The target is a conserved cytoplasmic protein from Staphylococcaceae, or possibly one domain of it: MNNEELESRLLLIKQSIDVLQEELAPNLKTKDLVLLRYGYNVDEIKQLNNYLFRLTTENKKITKSEIKSKLCEIRNLPEIPMGQVNDVLEGYRLTC

The starting binder is a 112-residue nanobody (VHH): EVQLVESGGGLVQAGGSLRLSCVASGIWFLFLFAAWYRQPPGNERDWVATIRRRRRHYADSVKGRFTVSRDNAKNTLYLQMNSLEPEDTATYYCWDDYLTIWGQGTLVTVSS

Structure prediction before any mutation:
Amino acid sequence: MNNEELESRLLLIKQSIDVLQEELAPNLKTKDLVLLRYGYNVDEIKQLNNYLFRLTTENKKITKSEIKSKLCEIRNLPEIPMGQVNDVLEGYRLTC
Amino acid sequence: EVQLVESGGGLVQAGGSLRLSCVASGIWFLFLFAAWYRQPPGNERDWVATIRRRRRHYADSVKGRFTVSRDNAKNTLYLQMNSLEPEDTATYYCWDDYLTIWGQGTLVTVSS
């Protein structure tokens, strides 16, 4: 199976999960569902997990602005909507 | 290469209308969880409207004047802007949660 066919099948699976989630549990924001929704890749997930694990073990207080800045760095973007920041925090159970 | 391309901006007088378009190129894609944002000159990007499958949500400042929609056959996201005000002047960007990329945006200028 080539990469194009694999990516097409993965997209179909992702979109099917999105439809089921929206119809059956629109407020469910678990870690893996959030990472899937926003298209995080393996390297981004590793960086995010390392960052968030360090924050919890060091018991540091942190603002949403600081989280947003780190996500922009990890994802190589100048800006990320606050909705993604909020969902990542909820999925990692840092605000709930 | 996957890109988001916004179009349809321009100069319009207050009270006028514009329809913005956004296409995803380089992939077969359906806009399931998509949004429009705008960045007024010298300011941060502000949320304007969201479409989540069949549900639509709007910022208070645009309710009743703007409509977000999707044409899946054309793989296109739209923002219909009516009763435009000078405060609507901004660069408008489309966003999709999964693609998580910004395009170049399309400038809307509303003169009084």

The site is largely helical. The nanobody's CDR1 and CDR2 loops face a target stretch running from Q15 through D18 and V19 to E22 and E23. CDR3 reaches the target's L11, K14, R37, Y38, G39 and R75, while framework residues lean on the target loop holding E79 and P81. Residues are numbered sequentially along each chain, without an antibody numbering scheme.

The effect of every mutation is inferred from modelling, so structures and outcomes alike are computed, not measured. Each variant is built from, and compared with, the parent sequence, meaning the best design up to that point.

Q: What does L30N do in CDR1?

A: Predicted affinity rises. The leucine only grazes the target's Q15, whereas N30 makes a backbone hydrogen bond with it. A small polar residue may sit more comfortably beside that glutamine. L30N joins the parent sequence.

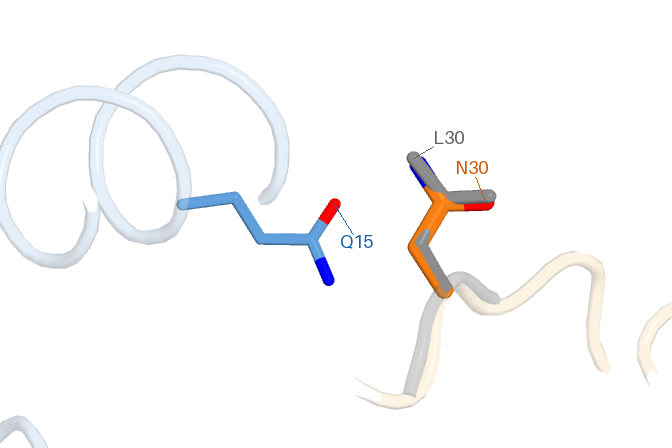
L30N beside target Q15, with the old side chain in gray, the new one in orange and target residues in blue. Only one of the repeated predictions is pictured each time, with dashes for its possible hydrogen bonds; the text follows the consensus of the predictions, so the two can differ.

Q: How does F33Y, also in CDR1, fare?

A: Predicted affinity falls sharply. F33 lies against the target's D18, E22 and R37. Tyrosine adds only a hydroxyl, yet the variant cannot be placed reliably on the target, so there are no contacts to explain the drop. F33 stays.

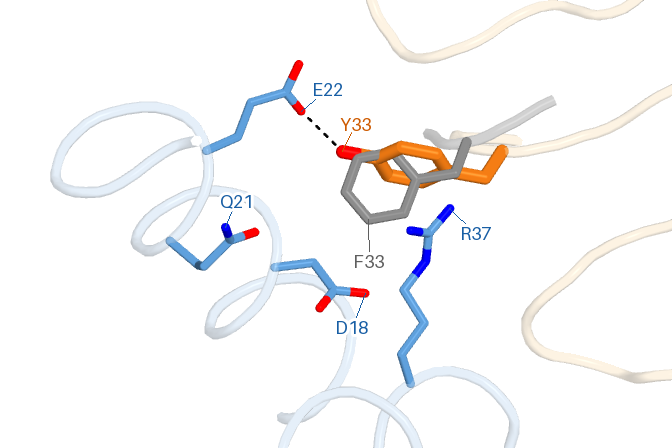
F33Y with target D18, Q21, E22 and R37.

Q: What about L32T, one position earlier in the loop?

A: It lowers predicted affinity and is set aside. L32 rests on the target's Q15 and V19, and the shorter, more polar threonine may give up that packing. With no trustworthy model of this complex, that remains a guess.

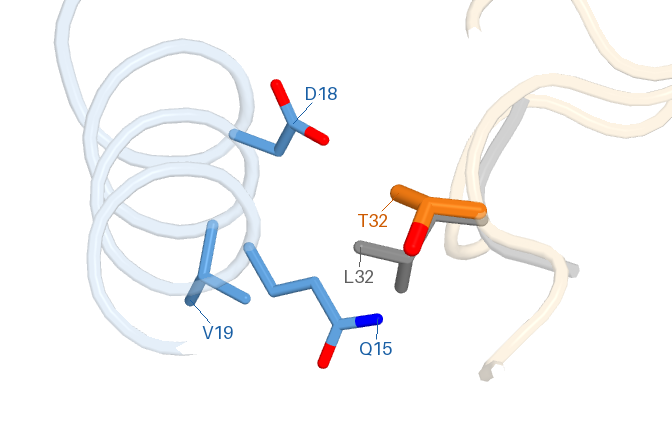
L32T with target Q15, D18 and V19.

Q: What happens with R53W in CDR2?

A: Predicted affinity falls. R53 lies against the target's V19 and E23 and forms a salt bridge with E23, while tryptophan keeps only the V19 contact. The binder's R52 gains a salt bridge to target E22, but its T100 loses hydrogen bonds to target Y38 and R75. In this setting the losses seem to outweigh the gains, and R53 remains.

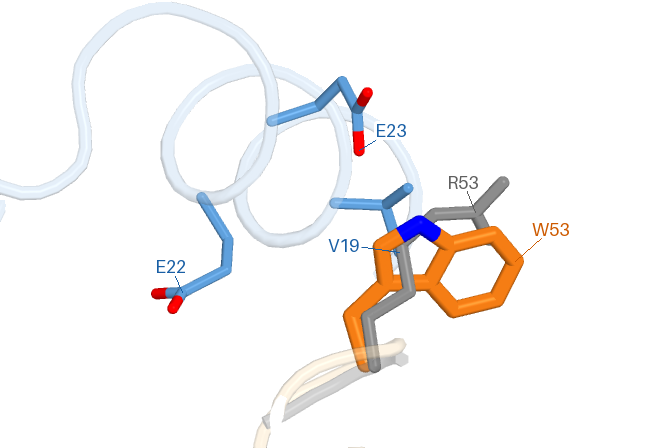
R53W with target V19, E22 and E23.

Q: How does F33W compare with the parent sequence?

A: Its predicted affinity is lower. The larger ring system may be awkward among the target's D18, E22 and R37, where phenylalanine fits, but no dependable binding pose emerges to test that idea. The mutation is dropped.

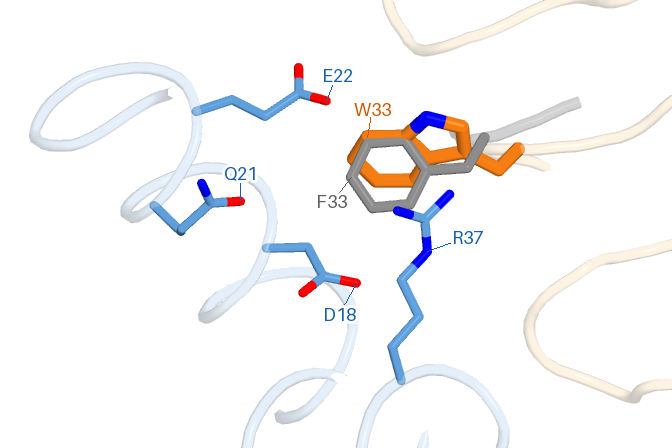
F33W with target D18, Q21, E22 and R37.

Q: What comes of F29L/L32Y/R53K/Y98F, spread across all three CDRs?

A: Predicted affinity falls, so none is kept. L29 skims the target's Q15 as phenylalanine did, and Y32 trades Q15 for D18 and E22 while holding V19. K53 keeps the salt bridge to target E23 but leaves V19, and F98 reproduces the tyrosine's contacts. The binder's R55 and T100 also lose hydrogen bonds. No single mutation can be blamed.

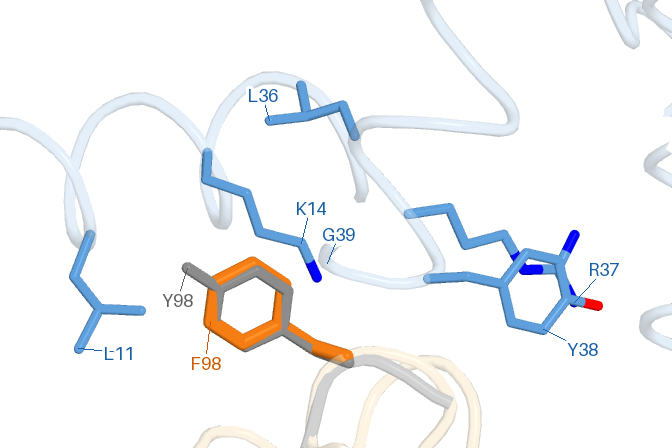
Y98F with target L11, K14 and L36 through G39.

Q: What is the effect of F33R?

A: The result is a steep fall in predicted affinity, and the parent sequence stands. Arginine might pair with the target's D18 or E22, but it would also bring positive charge near target R37 and remove a flat ring. The modelled pose is too uncertain to say what matters.

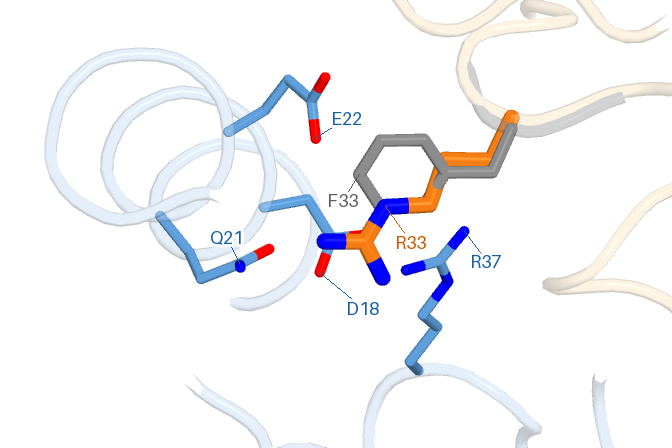
F33R laid onto the earlier design's pose, with target D18, Q21, E22 and R37.

Q: How does F29A/L32G/F33Y/T100H, in CDR1 and CDR3, turn out?

A: Predicted affinity falls a long way, and the variant is discarded. It strips side-chain bulk from CDR1 and replaces T100, which hydrogen bonds to the target's R75 and Y38 backbone. It also includes F33Y, already costly alone. No credible complex is available to separate these effects.

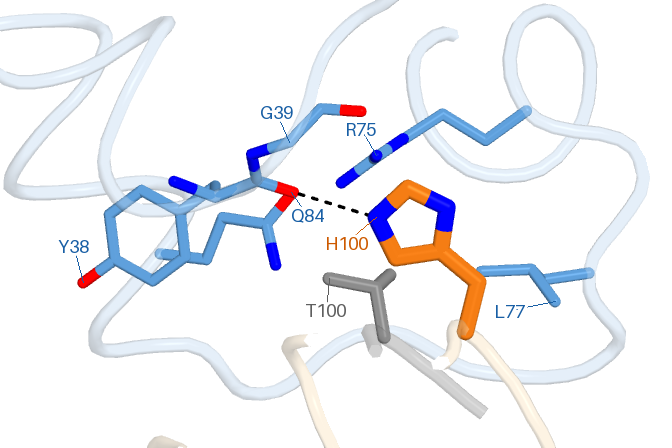
T100H with target Y38, G39, R75, L77 and Q84.

Q: What does R53L do in CDR2?

A: Predicted affinity goes down, so arginine stays. Leucine lies against the target's V19, E22 and E23 but cannot form the salt bridge to E23. Contacts shift elsewhere too: the binder's L32 leaves target Q15, and its Y98 leaves target K14 and G39. Both the lost charge pair and this rearrangement may contribute.

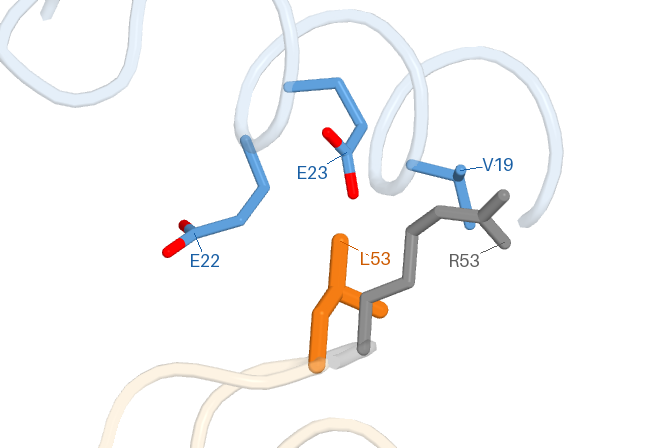
R53L with target V19, E22 and E23.

Q: What happens when L32T/F33Y/R53W/Y98F are made together?

A: Predicted affinity rises sharply, and all four enter the parent sequence. T32 moves from the target's Q15 and V19 to D18. Y33 keeps phenylalanine's packing and adds hydrogen bonds to target Q21 and E22. W53 now covers target V19, E22 and E23, with a hydrogen bond to E23 replacing the salt bridge. F98 leaves target L11 but retains K14, G39 and the backbone hydrogen bond with R37.

Elsewhere, the binder's F29 picks up target L11, and its R52 gains a salt bridge to E22 and a hydrogen bond to the P26 backbone. L32T, F33Y and R53W each lowered predicted affinity alone, so their value evidently depends on their neighbours. Perhaps the loops settle differently when changed together, though this variant cannot apportion the credit.

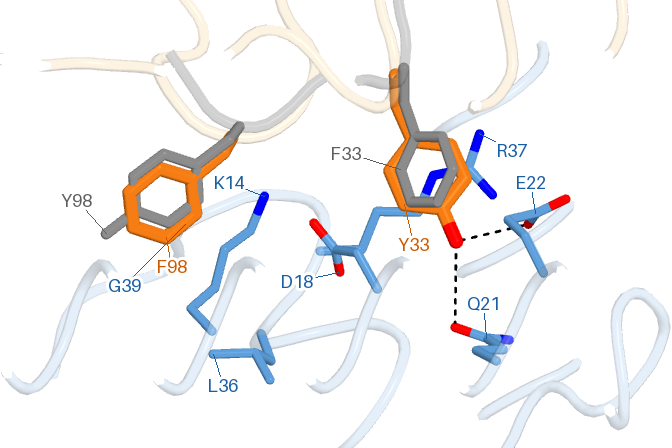
Y98F and F33Y with target K14, D18, Q21, E22, L36, R37 and G39.

Q: How does I27F/N30Q/Y33F/D97E, in CDR1 and CDR3, fare?

A: Predicted affinity falls heavily, and nothing is carried forward. In the parent sequence, I27 touches the target's L11, N30 hydrogen bonds to Q15, Y33 does so to Q21 and E22, and D97 pairs with R37. Even these conservative swaps leave the binder without a convincing pose, so the cause is unresolved.

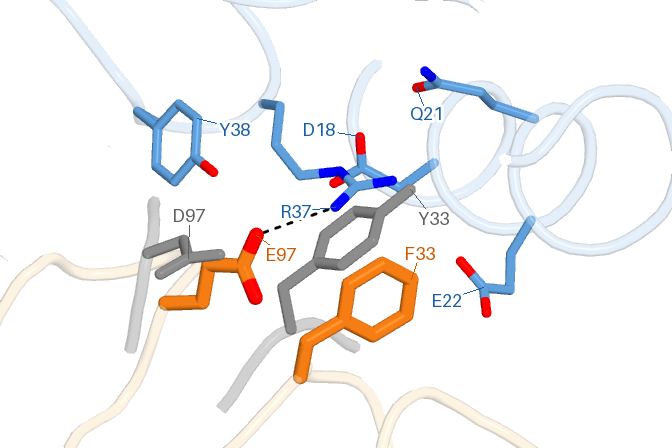
Y33F and D97E with target D18, Q21, E22, R37 and Y38.

Q: And Y33F by itself?

A: Predicted affinity falls, so Y33 stays. Phenylalanine still sits against the target's D18, E22 and R37, but the hydrogen bonds to Q21 and E22 disappear, as do contacts from the binder's T32 and R52. The hydroxyl therefore appears useful with these neighbours, although adding it to the earlier parent sequence was costly.

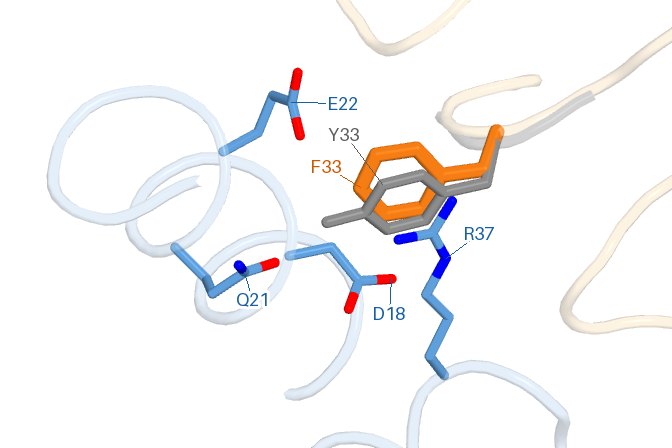
Y33F with target D18, Q21, E22 and R37.

Q: What does F98S do in CDR3?

A: It brings a large drop in predicted affinity and is rejected. F98 lies against the target's K14 and G39 and shares a backbone-to-backbone hydrogen bond with R37. Serine offers only a hydrogen bond to K14. The ring probably both fills space and holds the loop where the backbones can pair.

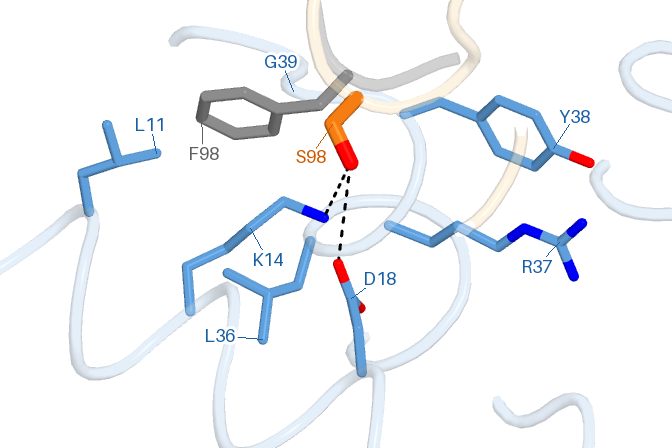
F98S with target L11, K14, D18 and L36 through G39.

Q: What about W95H, at the base of CDR3?

A: Predicted affinity is essentially unchanged, and the parent sequence keeps W95. Histidine holds the contact with the target's P81 but loses L77, and the binder's T100 loses its hydrogen bonds to target Y38 and R75. Those interactions seem dispensable here, with a smaller ring sufficient against the proline.

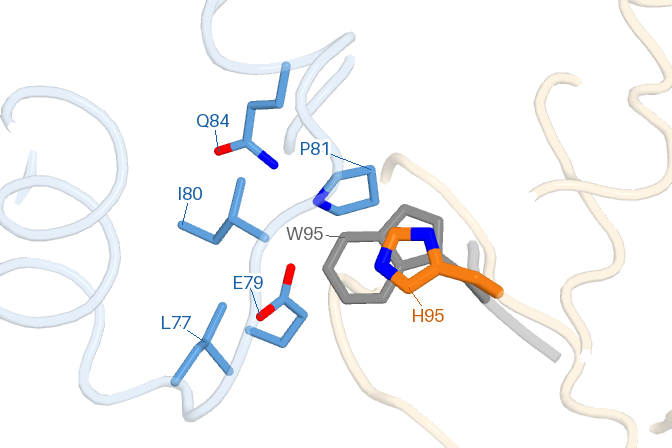
W95H with target L77, E79, I80, P81 and Q84.

Q: What is the effect of W28I in CDR1?

A: Predicted affinity rises, and I28 is adopted. Tryptophan only brushes the target's L11 and Q15, and isoleucine brushes just L11, so the contacts do not explain the gain. Shedding a bulky, little-used side chain may help the loop settle.

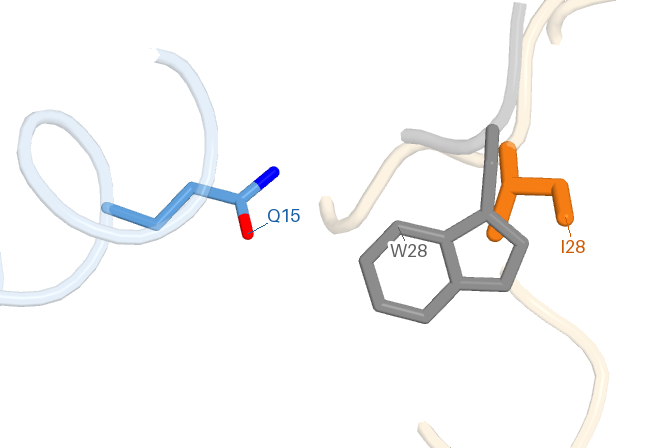
W28I near target Q15.

Q: How does R55Q fare in CDR2?

A: Predicted affinity falls, and R55 is retained. Arginine forms a salt bridge with the target's E22, hydrogen bonds to its backbone and rests on P26. Glutamine makes no lasting contact, and the binder's T32 and Y33 lose hydrogen bonds too. Reach and positive charge both seem to suit this acidic patch.

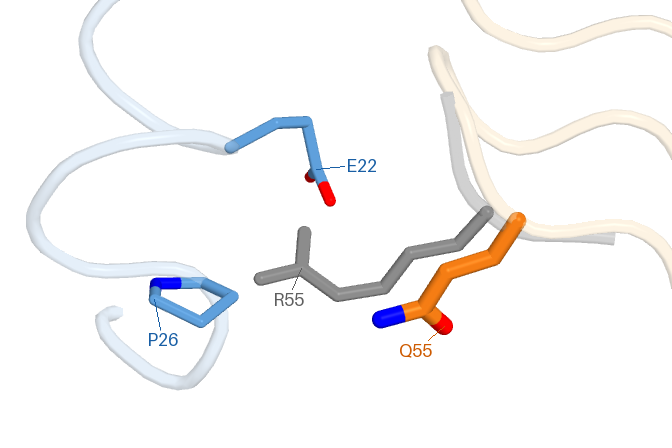
R55Q with target E22 and P26.

Q: What happens with W53R, which restores the starting residue?

A: Predicted affinity falls steeply, so W53 stays. Arginine touches the target's V19 and E22 and regains the salt bridge to E23. However, the binder's T32 loses hydrogen bonds to target K14 and D18, and its Y33 loses the one to Q21. Tryptophan may support this version of CDR1, which would fit its being unhelpful beside the original L32 and F33.

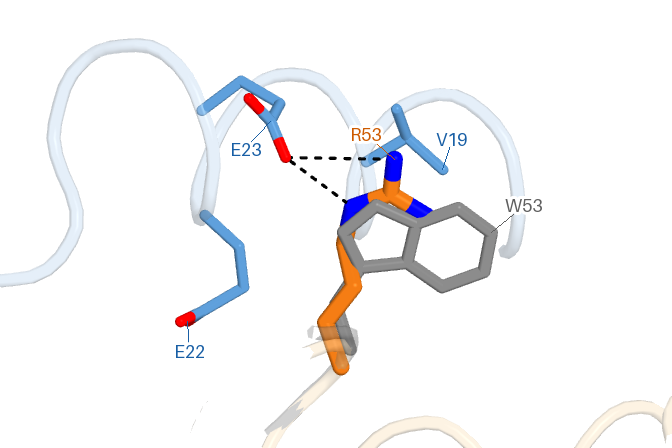
W53R with target V19, E22 and E23.

Q: What does Y33A do in CDR1?

A: Predicted affinity falls far below that of the parent sequence, which stands. Alanine touches only the target's R37, giving up the packing on D18 and E22 and the hydrogen bonds to Q21 and E22. The binder's D97 also loses its salt bridge to R37. The drop exceeds that for Y33F, suggesting that the ring matters as well as the hydroxyl.

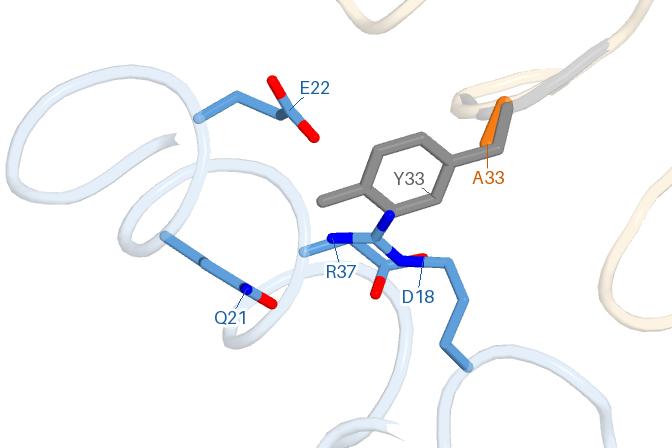
Y33A with target D18, Q21, E22 and R37.

The best design overall carries W28I/L30N/L32T/F33Y/R53W/Y98F. Its predicted affinity is far above that of the start, and its interface is modelled with confidence.

Its sequence is: EVQLVESGGGLVQAGGSLRLSCVASGIIFNFTYAAWYRQPPGNERDWVATIRWRRRHYADSVKGRFTVSRDNAKNTLYLQMNSLEPEDTATYYCWDDFLTIWGQGTLVTVSS

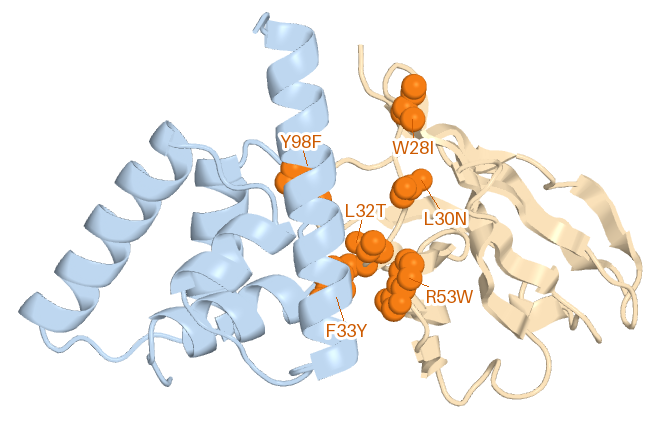
The final complex, with the target in pale blue, the binder in pale orange and side chains that differ from the start as orange spheres.

For this target, the predictions favor aromatic side chains at three binder positions. Tyrosine at 33 lies against the target's D18, E22 and R37 and hydrogen bonds to Q21 and E22. Tryptophan at 53 covers V19, E22 and E23. Phenylalanine at 98 lies on L11, K14 and G39 while its backbone pairs with R37. Y33 and W53 are favored as part of a set that includes F98 and T32, whose small polar side chain reaches target K14 and D18.

Around that core, the models favor complementary charge. The binder's R55 pairs with target E22, and its R52, R54 and D97, none tested alone, form salt bridges with target E22, E23 and R37, respectively. At the edges, isoleucine at 28 and asparagine at 30 are preferred to the starting residues, and position 95 tolerates a smaller ring against target P81.

The predictions argue against small side chains at 33 or 98, against glutamine at 55, and against returning to arginine at 53 once its neighbours have changed. They also caution against dismissing a mutation on one result, because its effect at this site can reverse with the residues around it.